# Fitting a helical minibinder to an HTH HARE-type domain

How do you grip a surface where aromatic rings sit beside a polar, lysine-bearing loop? The rings call for nonpolar cover, while the loop's hydroxyls and backbone need hydrogen-bond partners to replace any water they lose. That was the problem posed by our target, an HTH HARE-type domain-containing protein from the Parcubacteria group.

Here is the target sequence, possibly a single domain of the protein: MTKKLSFSDAAYEILRQTNEALSSVELVDIALLKGLIETKGKTPEATMWSVLYLEGQRNGTKSRFILIGKDKWALSEWGKETIQVEIEKYNKDTQEIQLKI

And here is the 94-residue minibinder we started from: MKEELKKEIREVLKEIEKVINELGDEYKEDKKEALGNVEAIKMIVKLPGGKKEPAEQAVKNIKKTVKEGLKDAKPKQKELEEILKKLEKLVKKL

Co-folded model of the target and the binder:
């Protein structure tokens, strides 16, 4: 059996390389495509979401992950300006942005 | 013969054990997935100013896990029922 990364470590590597916010579905899809994780679960995207959320709650301000909206994940290490750009992309893509224009 | 009947029973029992273990393994994974999102909701409720959006996503995640688990479990439960019918017939011959 090849050694695989945890879901959170795989998410970290993917986000660090892509440098853009991704959903739990996108993270799982990329992680499986790259062979970074393996899973027996039927809904690995549900696991990815909860793992990242709970790591954030456990680690507080030291968390590697920032949740944007319902299901877009960013790295805290990107810095405030980069994260604000991702927040604005998320807001533009939602009904709230369209209503405020 | 009685020894051949006992051999058939043992083989059917192996089939039953395999399906039961498969159902249990899949349930174990579904349970882990669902309970992770339950824990997320517990954290949201515990914190001051808990946010609706993450909680709604976590509920959506639980609903998806349950729905997908049921889709997989149904055909295996049917398979188990058929194997059990076979076992019933064999046991009646003892």
């Amino acid at each position: 059996m090849t050694k695989k990364l945890s879901f959170s470590d795989a998410a970290y590597e993917i986000l660090r390389q892509t440098n853009e916010a991704l959903s739990s579905v996108e993270l799982v899809d990329i992680a499986l495509l790259k062979g970074l994780i393996e899973t027996k679960g039927k809904t690995p995207e549900a696991t990815m979401w909860s793992v990242l959320y709970l790591e954030g709650q456990r680690n507080g301000t030291k968390s590697r992950f920032i949740l944007i909206g319902k299901d877009k994940w960013a790295l805290s290490e990107w810095g405030k300006e980069t994260i604000q750009v991702e927040i604005e992309k998320y807001n533009k893509d939602t009904q709230e942005i369209q209503l405020k224009i | 013969m009685k020894e051949e009947l006992k051999k058939e029973i043992r083989e059917v029992l192996k089939e039953i054990e395999k399906v039961i273990n498969e159902l249990g393994d899949e349930y174990k994974e579904d349970k882990k997935e669902a309970l992770g999102n339950v824990e997320a909701i517990k954290m949201i409720v515990k914190l001051p100013g808990g946010k609706k959006e993450p909680a709604e996503q976590a509920v959506k995640n639980i609903k998806k896990t349950v729905k997908e688990g049921l889709k997989d479990a149904k055909p295996k439960q049917k398979e188990l029922e058929e194997i059990l019918k076979k076992l019933e017939k064999l046991v009646k011959k003892l």

Every structure and outcome here came from a model's prediction, and none from an experiment.

The binder laid helices 2 and 3 across the target's K40–T43 loop and the helix carrying W49 and Y53. Each mutant was made from, and compared with, the best design so far, which I'll call the parent sequence.

## 1. E53Q/A58R

We began on binder helix 3, where E53 rested against target K70 and A58 against target W49. With both edited, the binder was far less likely to bind, by the model, and the parent sequence stood. No reliable complex emerged. Arginine may have been too bulky for alanine's place beside the indole ring, though losing the negative charge near K70 could also have mattered.

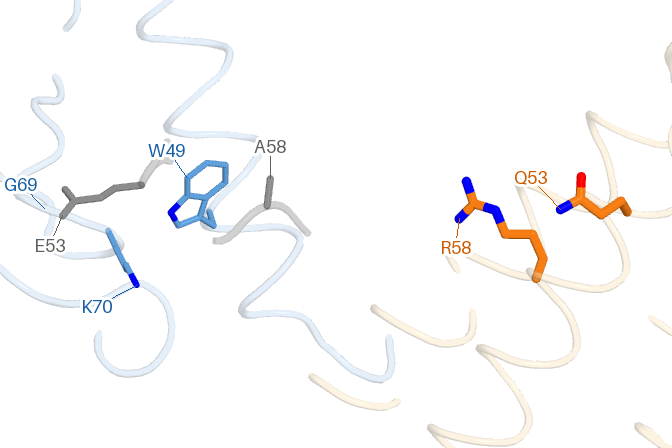
E53Q/A58R overlaid on the parent pose near target W49, G69 and K70, with old side chains gray, new ones orange and target residues blue. These views use one predicted model apiece and draw its polar contacts as dashes; the text counts only contacts that most of the models share.

## 2. N37D/E39N

On helix 2, binder N37 hydrogen-bonded to the backbone of target A46, and binder E39 lay against target L54. The edits were predicted to diminish binding and were dropped. The model could not place this mutant with confidence. Aspartate lacks asparagine's hydrogen-bond donor, and asparagine has less reach than glutamate, so either edit might have cost a contact.

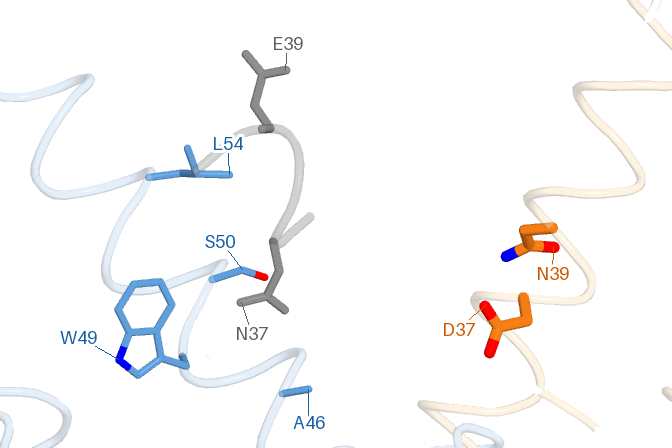
N37D/E39N overlaid on the parent pose, with target A46, W49, S50 and L54.

## 3. E68P

Proline went into binder helix 3, replacing a glutamate that leaned on target T43. This was predicted to boost binding greatly, and the mutant became the parent sequence.

P68 only grazed target K42 and T43. Binder Q57 gained contact with target D71, while binder K64 left target T43 and binder D72 lost its packing and salt bridge with target K42. Proline, which cannot donate a backbone hydrogen bond, may have reshaped this end of the helix, but the contacts did not explain the gain.

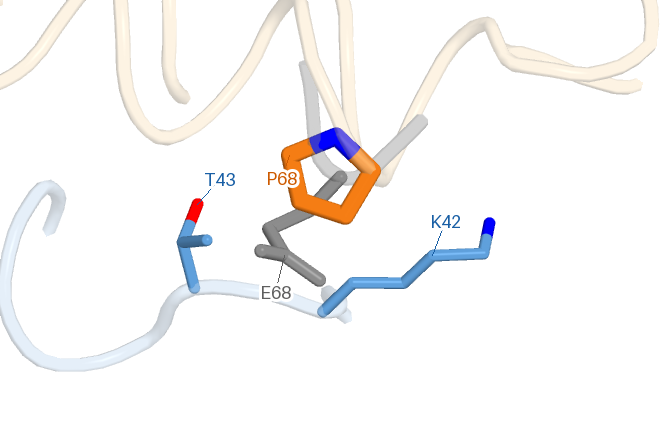
E68P beside target K42 and T43.

## 4. K76Y

Binder K76, on helix 4, had no lasting contact with the target. Tyrosine there left predicted binding about the same and was not kept. The ring found no partner either, presumably because this position lay outside the interface.

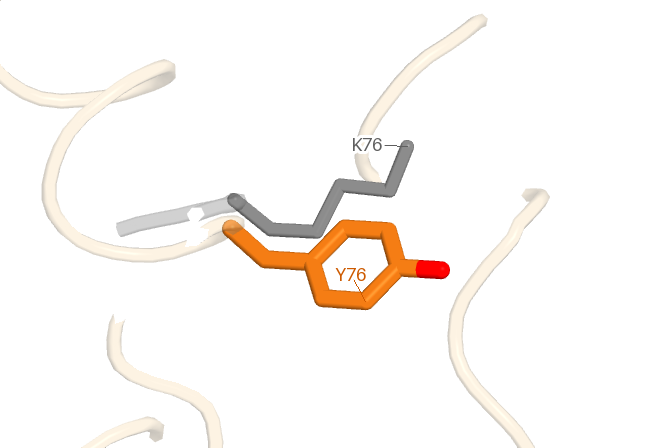
K76Y, with no target residue near enough to draw.

## 5. I44Y

Back on helix 2, binder I44 made a nonpolar contact with target Y53. By the model, the tyrosine mutant was much less likely to bind, so isoleucine stayed. No dependable pose was found. Pairing aromatic rings takes room and the proper angle, and the longer, hydroxyl-tipped side chain may have had neither.

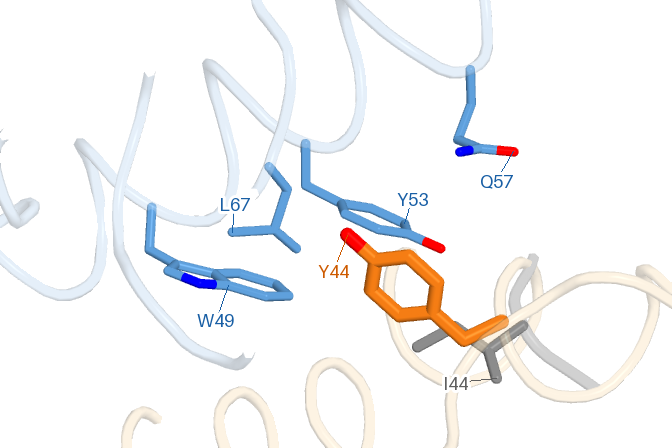
I44Y set onto the parent pose among target W49, Y53, Q57 and L67.

## 6. E33L/K64R

Binder E33, on helix 2, nestled against target G41 and T43, hydrogen-bonding to the T43 backbone and the hydroxyls of T43 and T47. Binder K64, on helix 3, formed a salt bridge with target E45. Together the edits were predicted to diminish binding sharply, and neither was retained. The docking became uncertain. Arginine preserved the charge, whereas leucine's side chain could make no hydrogen bonds, so E33L was the likelier cause, although this pair could not establish that.

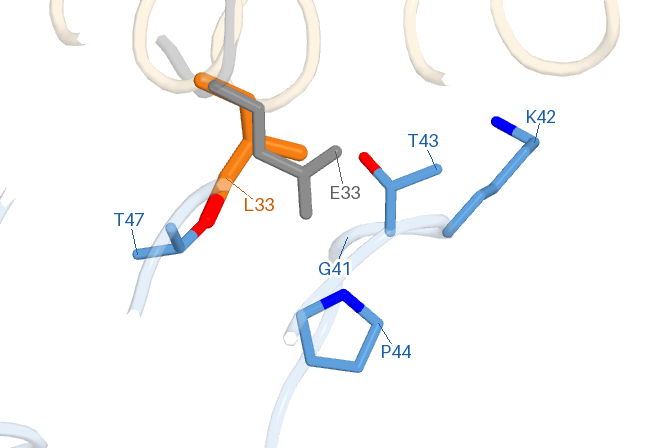
E33L with target G41, K42, T43, P44 and T47.

## 7. E56Y

This edit replaced binder E56, a helix 3 residue salt-bridged to target K70. The mutant was less likely to bind, by the model, and was set aside. Y56 held no steady contact, binder Q57 lost target D71, and binder K60 now sat close to target K70. The glutamate had probably both attracted the target's lysine and offset a neighboring positive charge.

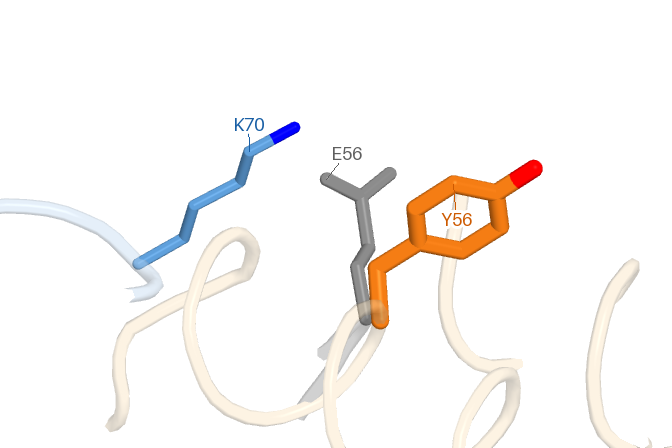
E56Y and target K70.

## 8. A40L/M43R

Along binder helix 2, A40 touched target Y53 and M43 touched target Q57. Predicted binding diminished steeply with these edits, leaving the parent sequence in place. There was no trustworthy complex to inspect. Leucine may have crowded the tyrosine ring, or arginine may have brought a charge where methionine's nonpolar chain had fitted.

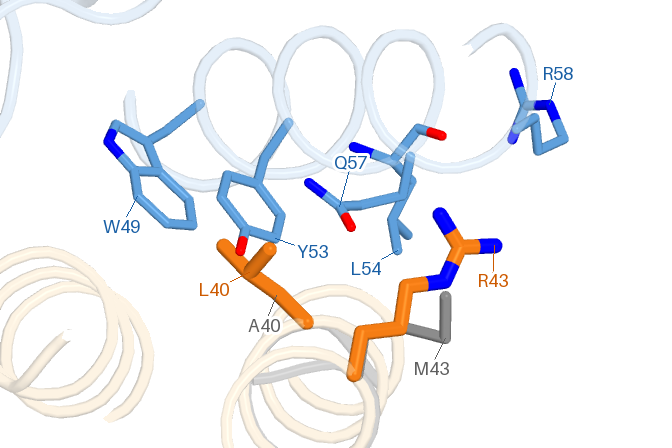
A40L/M43R overlaid on the parent pose, with target W49, Y53, L54, Q57 and R58.

## 9. Q57E

The binder's own Q57, on helix 3, lay against target W49, K70 and D71. Swapping its amide for a carboxylate made the binder far less likely to bind, by the model, and glutamine was kept. The mutant had no well-defined pose. Since the shape hardly changed, I suspect repulsion from target D71, or the cost of partly burying a charge against W49.

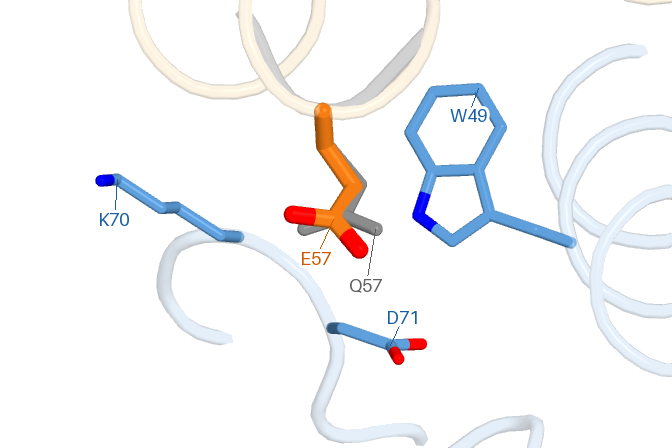
Binder Q57E laid onto the parent pose beside target W49, K70 and D71.

## 10. E33K/T65S

Both positions addressed target T43: binder E33 through its hydrogen-bond network, which also reached target T47, and binder T65 through a hydrogen bond from helix 3. The pair was predicted to diminish binding greatly and was discarded. No convincing placement remained. Serine retained a hydroxyl, but lysine reversed a charge and turned an acceptor into a donor, plausibly the larger disturbance, though neither edit was tested alone.

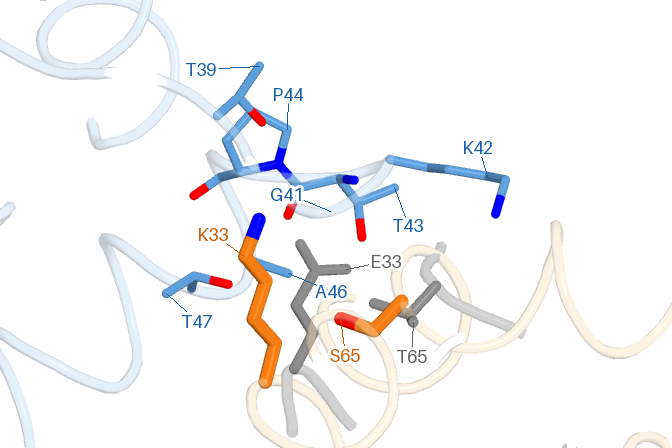
E33K/T65S on the parent pose, with target residues including G41, K42, T43 and T47.

## 11. A58E/N61S

On helix 3, binder A58 met target W49, and a turn away binder N61 met target A46. By the model, this mutant was much less likely to bind, and it went no further. Its position on the target was unresolved. Like arginine earlier, glutamate put bulk and charge against the indole, which may have been costly, but serine could also have loosened the A46 contact.

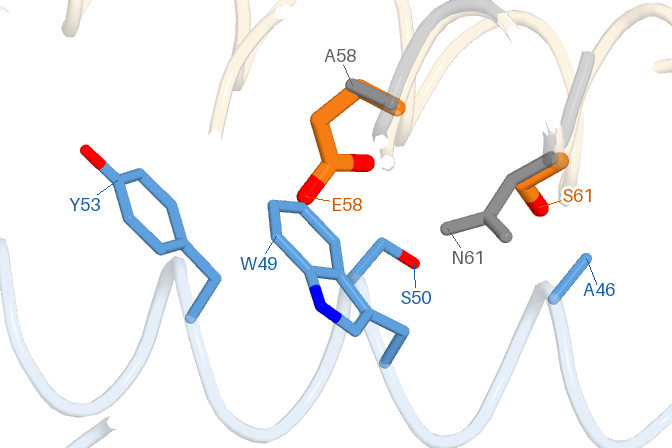
A58E/N61S on the parent pose near target A46, W49, S50 and Y53.

## 12. E33L

Here leucine alone replaced binder E33, the hydrogen-bond partner of target T43 and T47. The edit was predicted to diminish binding severely and was rejected. The model again settled on no clear complex. E33L therefore did not need K64R to do its damage, probably because it left the target's polar groups without an acceptor.

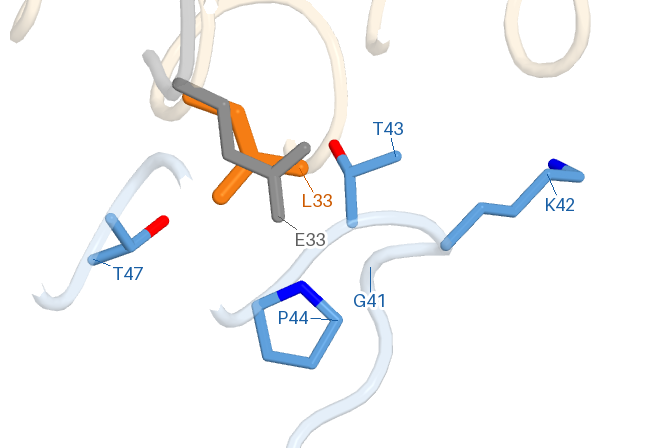
E33L beside target G41 through P44, and T47.

## 13. E33Y

Next, tyrosine took the place of that same binder glutamate against target G41, T43 and T47. The result was far less likely to bind, by the model, so E33 remained.

Y33 hydrogen-bonded to target T39 and the G41 backbone, and lay against target G41, T43, P44 and T47. But the original hydrogen bonds were gone, binder P54 lost target L67, and binder Q57 lost target K70. The ring seemed to have found local contacts at the expense of the wider fit.

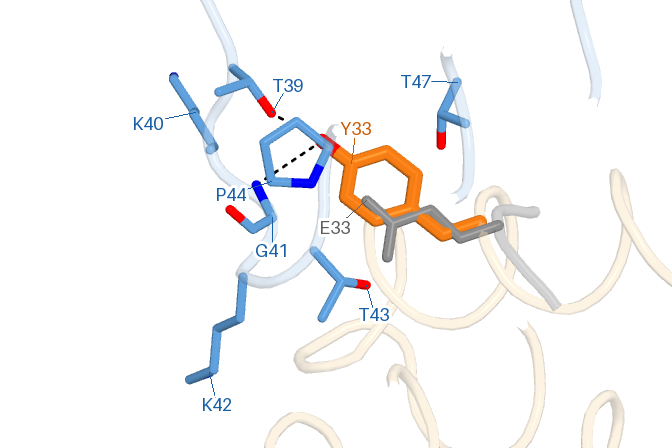
E33Y among target T39 through P44, and T47.

## 14. E39W

Binder E39, which rested on target L54 from helix 2, became tryptophan. The edit was predicted to diminish binding by a wide margin and was not adopted. It gave no reliable pose. A leucine neighbor might seem to invite a hydrophobic partner, but glutamate may have suited this spot by offering flexible methylenes while keeping its charge in water.

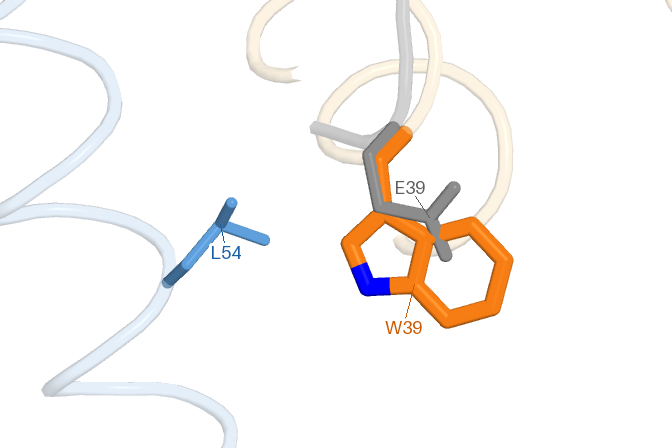
E39W overlaid on the parent pose next to target L54.

## 15. V66I

Binder V66 sat on helix 3 without steadily touching the target. With isoleucine, the mutant was about as likely to bind as before, by the model, and valine stayed. I66 made no lasting target contact either, suggesting that the binder simply accommodated the extra carbon.

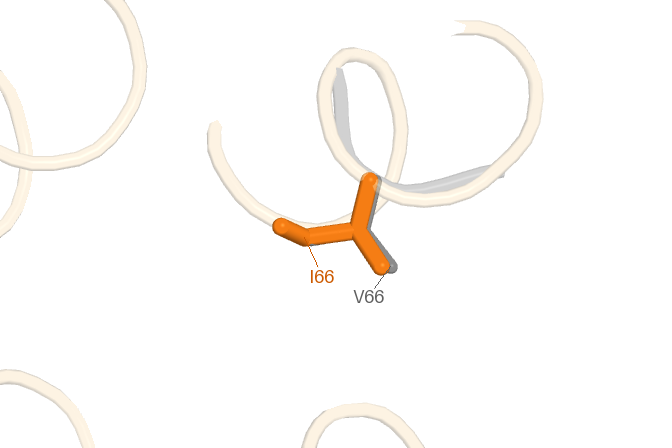
V66I, with no target residue within drawing range.

## 16. D30Q/I44V

In the parent sequence, binder D30 formed a salt bridge with target K42, while I44, farther along helix 2, touched target Y53. These edits were predicted to diminish binding strongly, and both were dropped. The binder's placement became unclear. Neutralizing the aspartate or trimming the nonpolar contact with Y53 could each have been responsible.

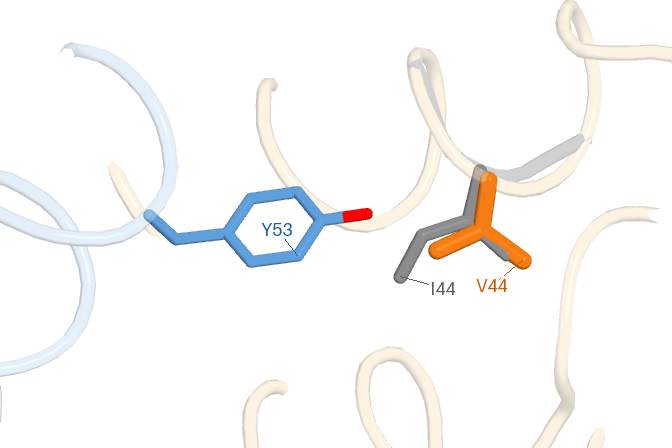
I44V laid onto the parent pose beside target Y53.

## 17. R10K/P68E

Binder R10, on helix 1, had no steady target contact, and binder P68, now returned to glutamate, had only brushed target K42 and T43. The mutant was more likely to bind, by the model, and became the parent sequence.

K10 also stayed clear of the target. Binder E68 and K64 both settled back against target T43, and binder P54 gained target Y53. That packing may have helped, but glutamate had earlier been outdone by proline, so the reversal alone was an unlikely explanation. Lysine perhaps acted indirectly, through the binder's fold.

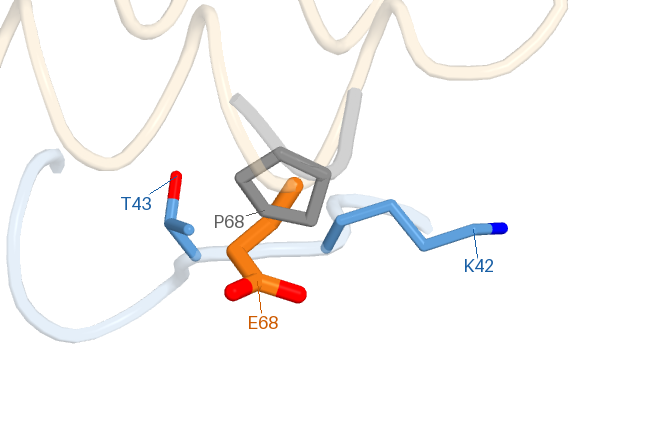
P68E beside target K42 and T43.

## 18. L47K/K89E

Binder L47, in a loop, just skimmed target Q57, and binder K89, on helix 4, had no stable target partner. The edits were predicted neither to boost nor to diminish binding appreciably, so the parent sequence stood. K47 hydrogen-bonded to target Q57, while E89 remained out of contact. A hydrogen bond at the rim competes with water, which may be why little changed.

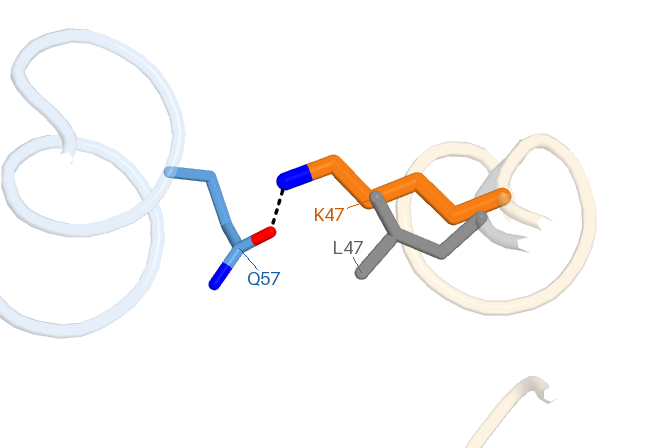
L47K and target Q57.

## What this target wanted from a binder

The best design overall was mutant 17: MKEELKKEIKEVLKEIEKVINELGDEYKEDKKEALGNVEAIKMIVKLPGGKKEPAEQAVKNIKKTVKEGLKDAKPKQKELEEILKKLEKLVKKL

By the model, it was far more likely to bind than the starting design, and its interface was predicted with confidence. Yet only R10K separated the two. That residue made no steady target contact, so the predicted gain remained unexplained and deserves caution.

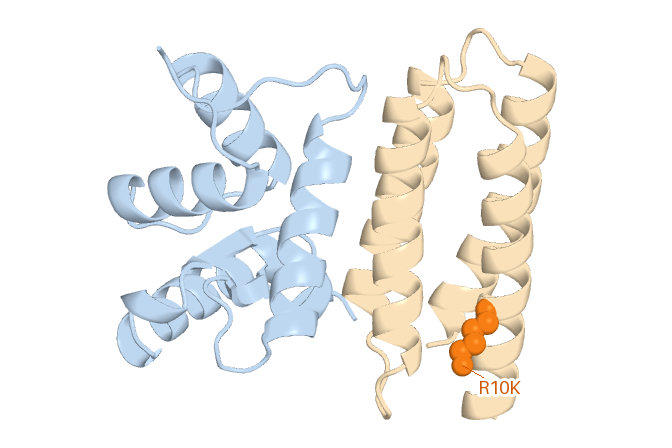
The final complex, with the target pale blue, the binder pale orange and the R10K side chain as orange spheres.

Around the target's loop, the predictions favored a hydrogen-bond acceptor, glutamate, at binder position 33, facing target T43 and T47. Neither leucine nor tyrosine could stand in. Binder T65 added a hydroxyl for T43, and binder K64 paired with target E45. Position 68 was more permissive, with proline and glutamate each appearing in an improved design.

Over target W49 and Y53, they favored a close, uncharged fit from the binder: isoleucine at 44, glutamine at 57, and alanines at 40 and 58, although the alanines were only changed alongside other edits. Toward the edges, they preferred binder E56 opposite target K70, and E39 over tryptophan against target L54.

The predictions argued against adding bulk or charge over the aromatic rings, and against trading established polar partners for more packing.